# Reading a nanobody's interface with a GIY-YIG protein

The starting design is a nanobody (VHH) modelled against a GIY-YIG domain-containing protein from the Parcubacteria group. It rests across the edge of a strand and the neighbouring helices, making contact through its framework as well as its CDR loops. All structures and outcomes here come from computational prediction, not from measurement.

Target, possibly one domain of the full protein: MKKEYRYYIYIVSNFNRTTYYTGLTNNILRRIIEHREGFGSNFTKKYSLKYLVYYEYYRYIDQAINREKEIKKWRREKKIALISEINPEQNDLSAEIFDSYGINKNNYKEILEDIKNLSSRADARDL

Starting nanobody: EVQLVESGGGLVQAGGSLRLSCVASGITFSGNAMAWYRQPPGNERDWVATIQPLATRYADSVKGRFTVSRDNAKNTLYLQMNSLEPEDTATYYCWDRGTKIWGQGTLVTVSS

Numbering runs sequentially along each chain rather than following an antibody scheme. The binder's CDR2 lies against the target's strand at Y55 and its helix around E96. The binder's A33, W47 and T50 gather around target I86, while CDR3 faces target Y54, E56 and E85.

Each trial makes one or more replacements in the reference, the best design so far.

## The CDR2 and CDR3 contacts

Q: The binder's L54 packs against target Y8, I97 and Y101, and its backbone hydrogen-bonds to target Y55. What does L54→G do?

A: Predicted affinity decreases, and no reliable pose emerges. Glycine has no side chain to fill this hydrophobic patch, and it may also loosen the loop.

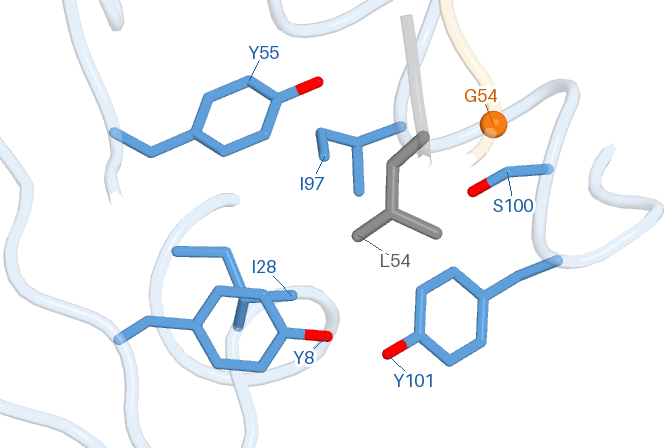
Binder L54→G near target Y8, I97 and Y101, with the old side chain gray, the new one orange and target residues blue. Here and below, any dashes link polar atoms that lie close in one sampled model; the description keeps to bonds found in a majority of the models.

Q: The binder's Q52 lies against target Y55 and hydrogen-bonds to its backbone. How does Q52→H fare?

A: It is predicted to impair binding, and the binder's placement becomes uncertain. Histidine can form hydrogen bonds, but its rigid ring may not reach the strand as glutamine does.

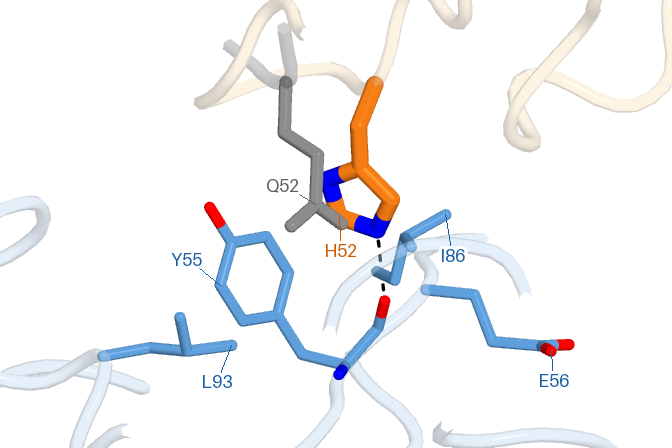
Binder Q52→H beside target Y55, I86 and L93.

Q: In CDR3, the binder's R97 hydrogen-bonds to target Y54 and forms salt bridges with E56 and E85, close to the target's positively charged R67. What follows from R97→Q?

A: A large predicted gain. Glutamine keeps the bond to target Y54, while the binder's K100 now pairs with target E85 and its N32 settles against target E56 and Y57. Binder W47 loses contact with target I86. Relieving repulsion from R67, with another residue serving E85, probably outweighs the lost salt bridges. This design becomes the reference.

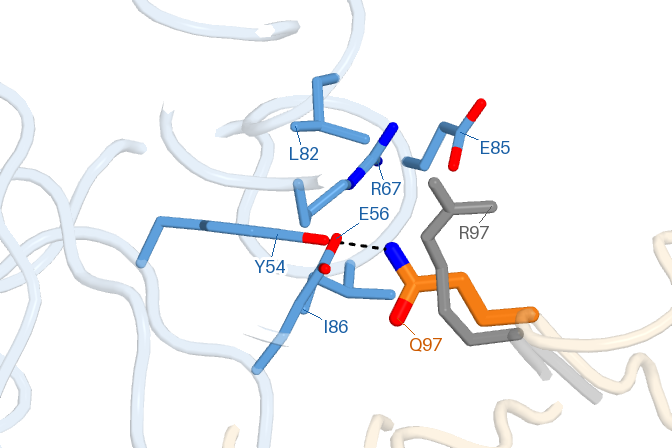
Binder R97→Q among target Y54, E56, R67 and E85.

## CDR1 along the strand

Q: The binder's G31 only grazes target Y57, while its N32 packs against target E56 and Y57 and hydrogen-bonds to the Y57 backbone. What about G31→L together with N32→S?

A: Predicted affinity decreases. The leucine rests on target Y57 and the backbone of binder D60 bonds to target E89, but the serine makes no lasting contact. Losing asparagine's hold may be the cost, though the two replacements cannot be separated.

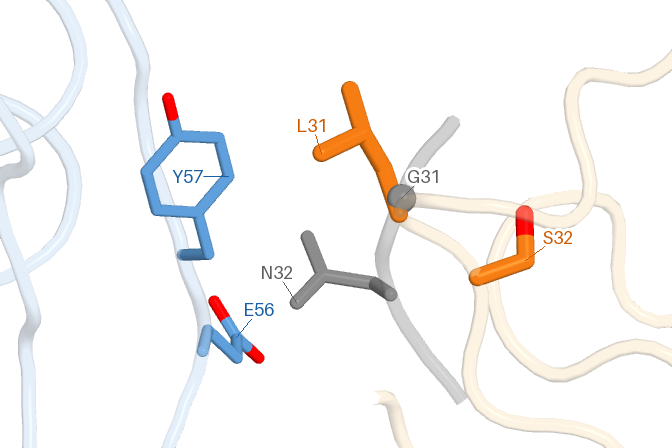
Binder G31→L and N32→S beside target E56 and Y57.

Q: And N32→Y alone, at the binder position that touches target E56 and Y57?

A: The predicted loss is large. Tyrosine still meets target E56 and now packs against and hydrogen-bonds to Y58, but it lets go of Y57. A compact amide seems to suit the strand's backbone better than a long aromatic side chain.

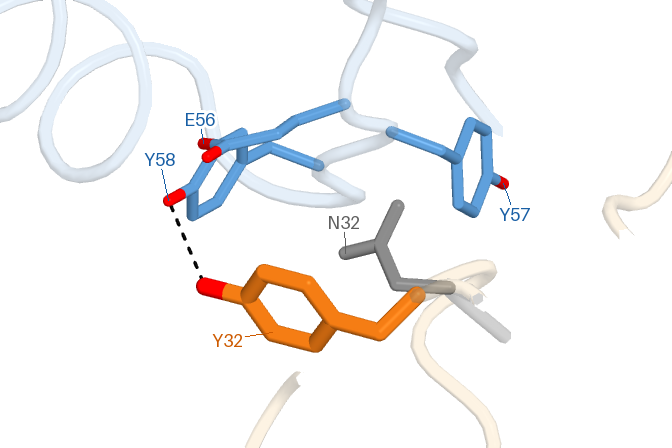
Binder N32→Y with target E56, Y57 and Y58.

## CDR2 between strand and helix

Q: In the reference, binder L54 touches target Y8, Y55, I97 and Y101, with a backbone hydrogen bond to Y55. What is the effect of L54→F?

A: Predicted affinity decreases sharply. The ring touches target Y55, I97, S100 and Y101, but the Y8 contact and the backbone bond disappear. Binder R57 also shifts from target N91 toward I86 and N87. The larger side chain probably keeps the loop from seating against the strand.

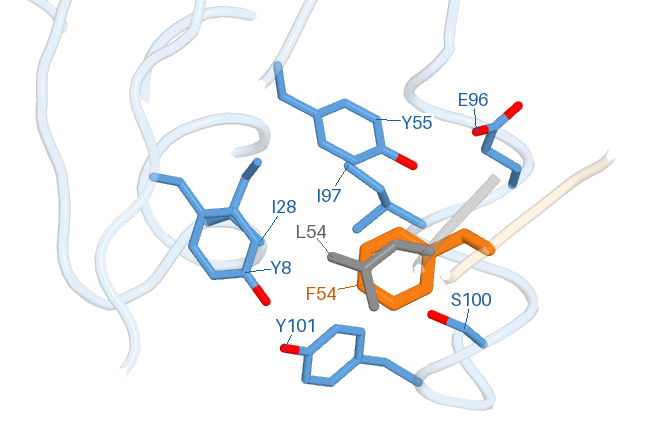
Binder L54→F among target Y8, Y55, I97, S100 and Y101.

Q: What if the same binder leucine, on its patch of target tyrosines and I97, undergoes L54→S?

A: This is predicted to impair binding severely. Serine merely brushes target S100. Binder Q52 gains a hydrogen bond to target Y55 and binder R57 shifts as before, but neither appears to make up for the vacated hydrophobic patch.

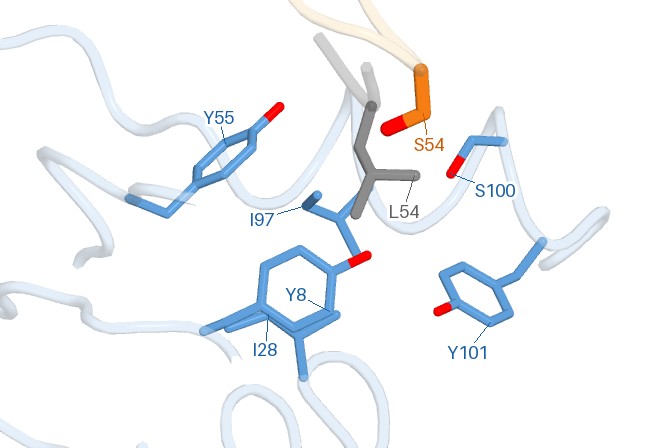
Binder L54→S near target Y8, Y55, I97 and S100.

Q: Binder L54 spans the patch from target Y8 to Y101. How does its isomer do, in L54→I?

A: There is a predicted loss. Isoleucine packs against target Y55 and I97, its backbone bonds to Y55 and S100, and binder P53 joins in on Y55. It misses target Y8 and Y101, however, suggesting that where the side chain branches matters as well as its size.

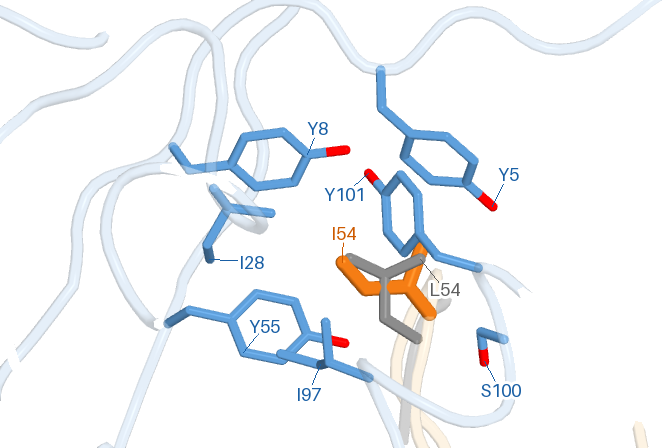
Binder L54→I with target Y8, Y55, I97, S100 and Y101.

Q: The binder's R57 lies against target N91 and L93 and forms a salt bridge with E96. What does R57→K bring?

A: Predicted affinity decreases. Lysine keeps those interactions, adds packing against target E96 and hydrogen-bonds to the D92 backbone. The contacts do not explain this result.

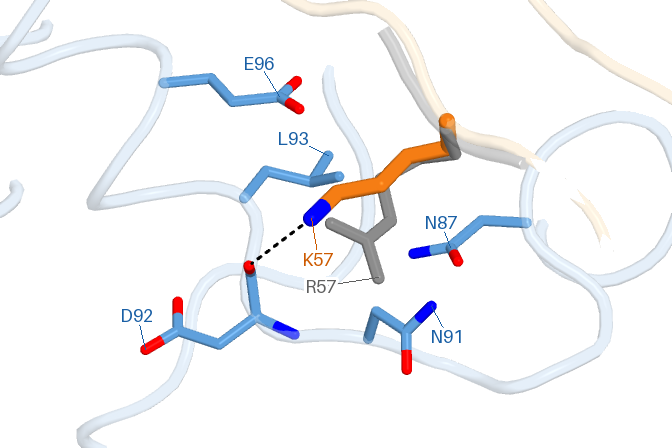
Binder R57→K beside target N91, D92, L93 and E96.

## The polar contacts around the strand

Q: Binder N32 holds target E56 and Y57, and binder Q97 hydrogen-bonds to target Y54. What happens with N32→H plus Q97→R?

A: Together they give a large predicted loss. Histidine finds no stable contact. Arginine packs against target E85 and I86 and pairs with E85, but lacks the Y54 bond and sits near R67, while binder K100 loses its salt bridge. The arginine probably contributes, given the earlier trial at this position, but histidine's share is unknown.

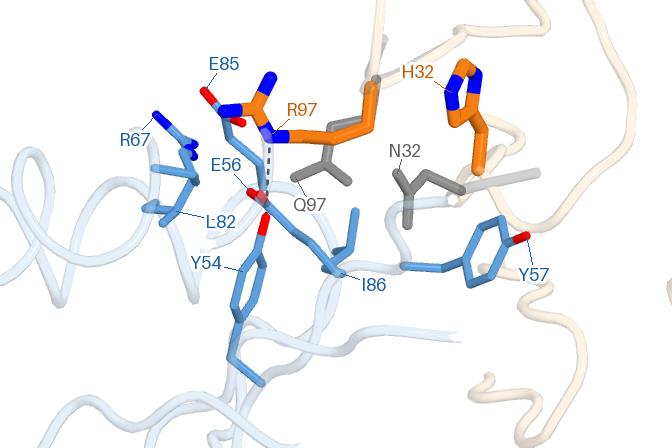
Binder N32→H and Q97→R with target Y54, E56, Y57, R67 and E85.

Q: Binder Q52 bonds to the backbone of target Y55, and the backbone of binder T56 bonds to target E96. How do Q52→L and T56→S fare together?

A: Predicted affinity decreases steeply. Serine preserves the E96 bond. Leucine packs against target Y55, I86 and L93 but cannot hydrogen-bond through its side chain. Binder P53 gains contact with target Y55, while binder L54 loses target Y101. The missing bond to the strand is a plausible cause, although neither replacement is tested alone.

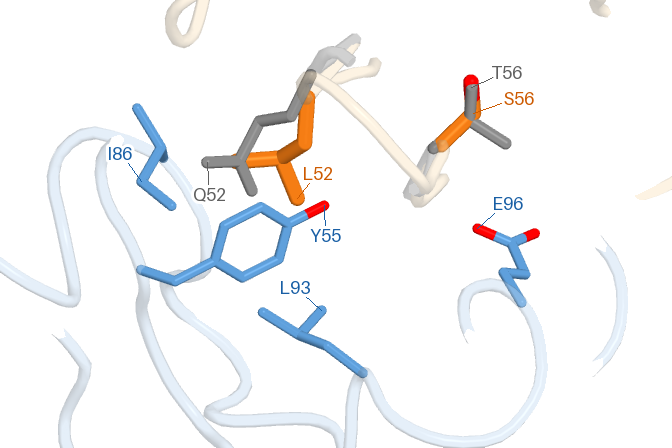
Binder Q52→L and T56→S near target Y55, I86, L93 and E96.

Q: Binder Q97 makes its hydrogen bond to target Y54. What is the result of Q97→K?

A: It is predicted to impair binding. Lysine keeps that bond, packs against Y54 and pairs with target E85, and binder D60 gains a backbone bond to target E89. Yet positive charge returns beside target R67, and binder N32 loses its packing on the strand. As with arginine, a salt bridge seems not to repay those costs.

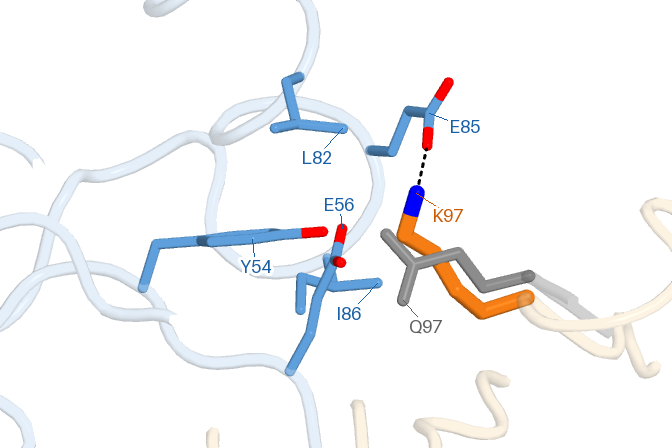
Binder Q97→K among target Y54, E56, E85 and I86.

## Size and shape in CDR2

Q: What does Q52→W do where the binder's glutamine packs against target Y55 and bonds to its backbone?

A: The result is a predicted loss. Tryptophan spreads over target Y55, I86, N87 and L93, while binder W47 reaches target E89 and binder P53 reaches Y55. The bond to the strand is gone, though, and binder L54 loses target Y8. Broader contact apparently does not replace a well-placed amide.

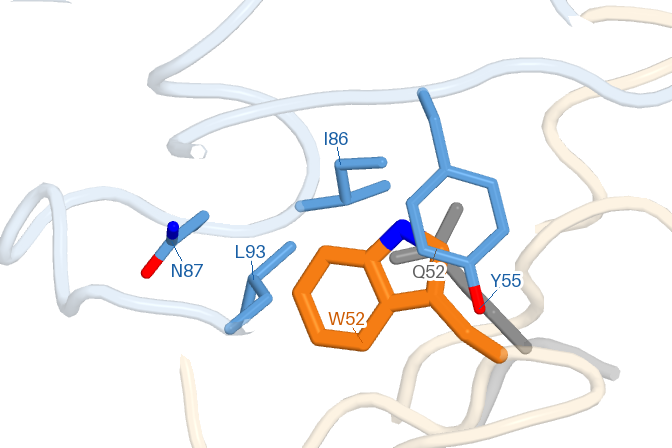
Binder Q52→W with target Y55, I86, N87 and L93.

Q: Binder L54 sits among target Y8, Y55, I97 and Y101. How does L54→Y go in these largely aromatic surroundings?

A: Predicted affinity decreases greatly, with no trustworthy pose to inspect. As with phenylalanine, the ring may be too bulky for the space.

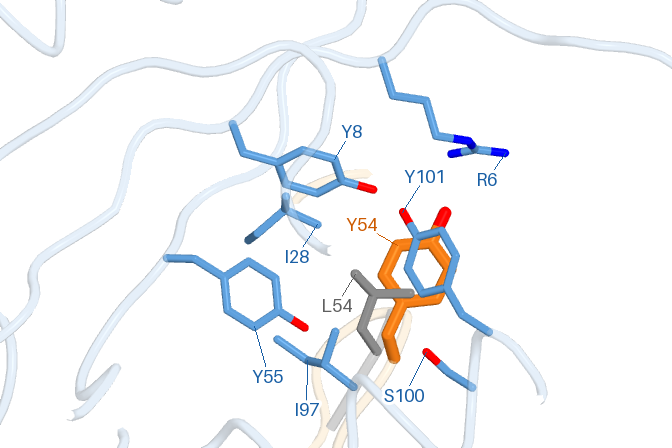
Binder L54→Y laid onto the reference's pose, near target Y8, Y55, I97 and Y101.

Q: Binder Q52 engages target Y55, and binder W95 rests on target E85. What comes of Q52→N with W95→Y?

A: The pair is predicted to impair binding heavily, and the complex cannot be placed with confidence. The shorter amide may fall short of the strand, or the smaller ring may cover E85 less well. This trial cannot distinguish the two.

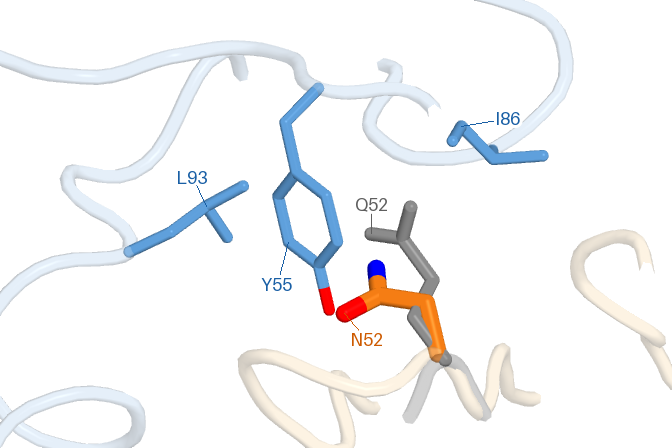
Binder Q52→N laid onto the reference's pose, near target Y55, I86 and L93.

Q: What about L54→V, again at the binder position touching target Y8, Y55, I97 and Y101?

A: A large predicted loss follows. Valine touches only target Y55 and S100, without the backbone bond. Binder N32 loses its packing on the strand, and binder R57 trades target N91 for the I86 backbone. Valine is probably too short to fill the patch.

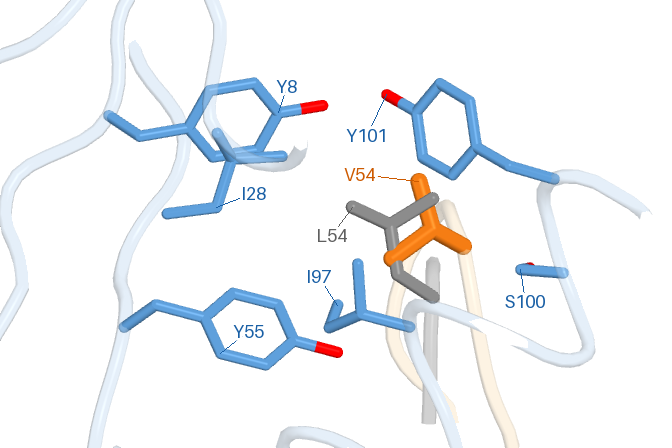
Binder L54→V with target Y8, Y55, I97, S100 and Y101.

## Loop residues beside the strand

Q: Binder S30 lightly touches target Y57. Binder A55 packs against target E96 and has a backbone bond to target Y55. What do S30→D and A55→G do together?

A: Predicted affinity increases substantially. Both new residues make only glancing contact, aspartate with target Y57 and glycine with Y55 and E96. Binder R57 leaves target N91 to pack against N87 and bond to the I86 backbone, and binder N32 stops packing on target Y57.

The contacts offer no clear explanation, since the same R57 shift occurs in trials with predicted losses. Glycine may ease the CDR2 turn, or aspartate may favor the target's nearby R59. Both replacements enter the reference.

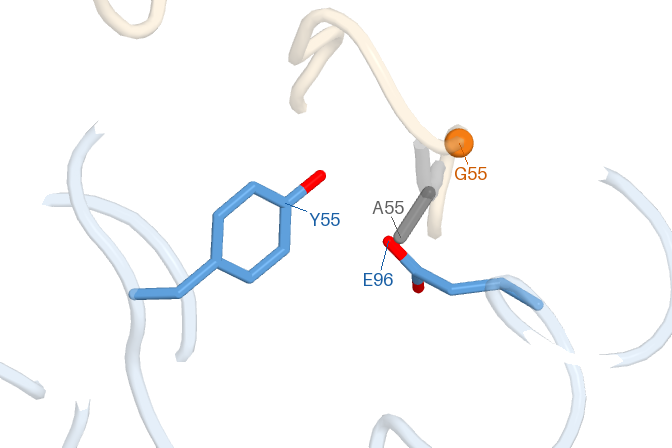
Binder A55→G beside target Y55 and E96.

Q: The binder's G98, in CDR3, has no consistent contact with the target. What does G98→R do?

A: It is predicted to improve binding. Arginine hydrogen-bonds to the backbone of target Y57, probably because its long side chain bridges a gap that glycine leaves open. The replacement is kept.

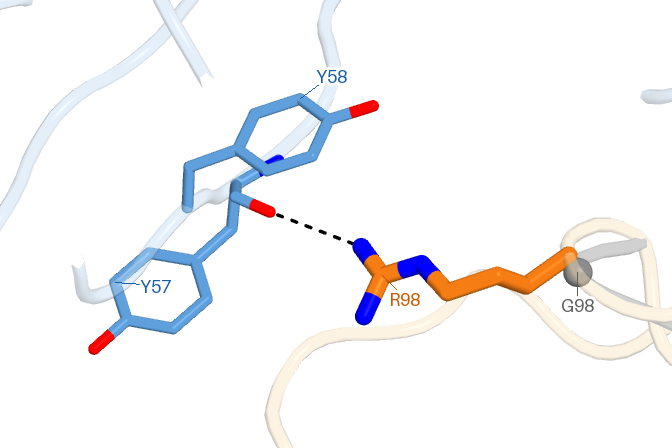
Binder G98→R beside target Y57 and Y58.

## What the target wants

The best design carries S30→D, A55→G, R97→Q and G98→R. Its modelled interface is confident and shows a large predicted gain over the start. In this complex, binder D30 forms a salt bridge with target R59, and binder Q97 also bonds to target E85 and packs against I86.

Final nanobody: EVQLVESGGGLVQAGGSLRLSCVASGITFDGNAMAWYRQPPGNERDWVATIQPLGTRYADSVKGRFTVSRDNAKNTLYLQMNSLEPEDTATYYCWDQRTKIWGQGTLVTVSS

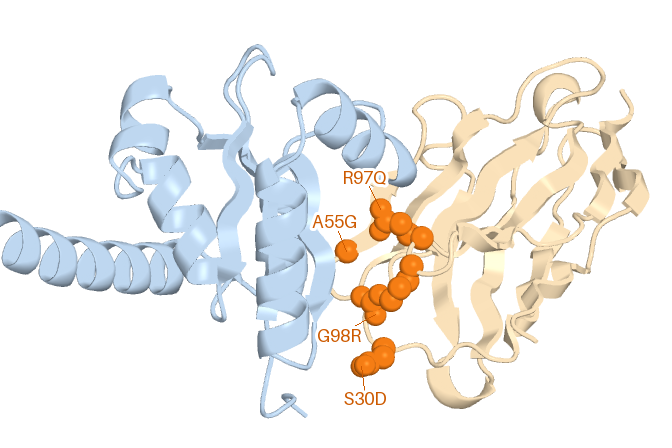
The whole final complex, with the target pale blue, the binder pale orange and side chains that differ from the start as orange spheres.

The predictions favor leucine at binder position 54, filling the patch formed by target Y8, Y55, I97 and Y101. Along the target's strand, they favor polar side chains that reach the backbone: binder Q52 at Y55 and binder R98 at Y57. Asparagine fares best among the residues tried at binder position 32, although it is not a prominent contact in the final complex.

Charge is favored in particular places. Binder R57 pairs with target E96 and binder K100 with target E85, while position 97, near target R67, does best with neutral glutamine. Binder D30 and G55 are supported only as a pair. The binder's A33, Y37, W47, T50 and W95 hold the target's stretch from E85 to P88, but none is tested alone.

The predictions argue against positive charge at binder position 97, lysine at 57, bulky rings at 32 or 52, and smaller, aromatic or β-branched side chains at 54. On this surface, added contacts tend not to compensate for a poorer hydrophobic fit or a lost hydrogen bond to the strand.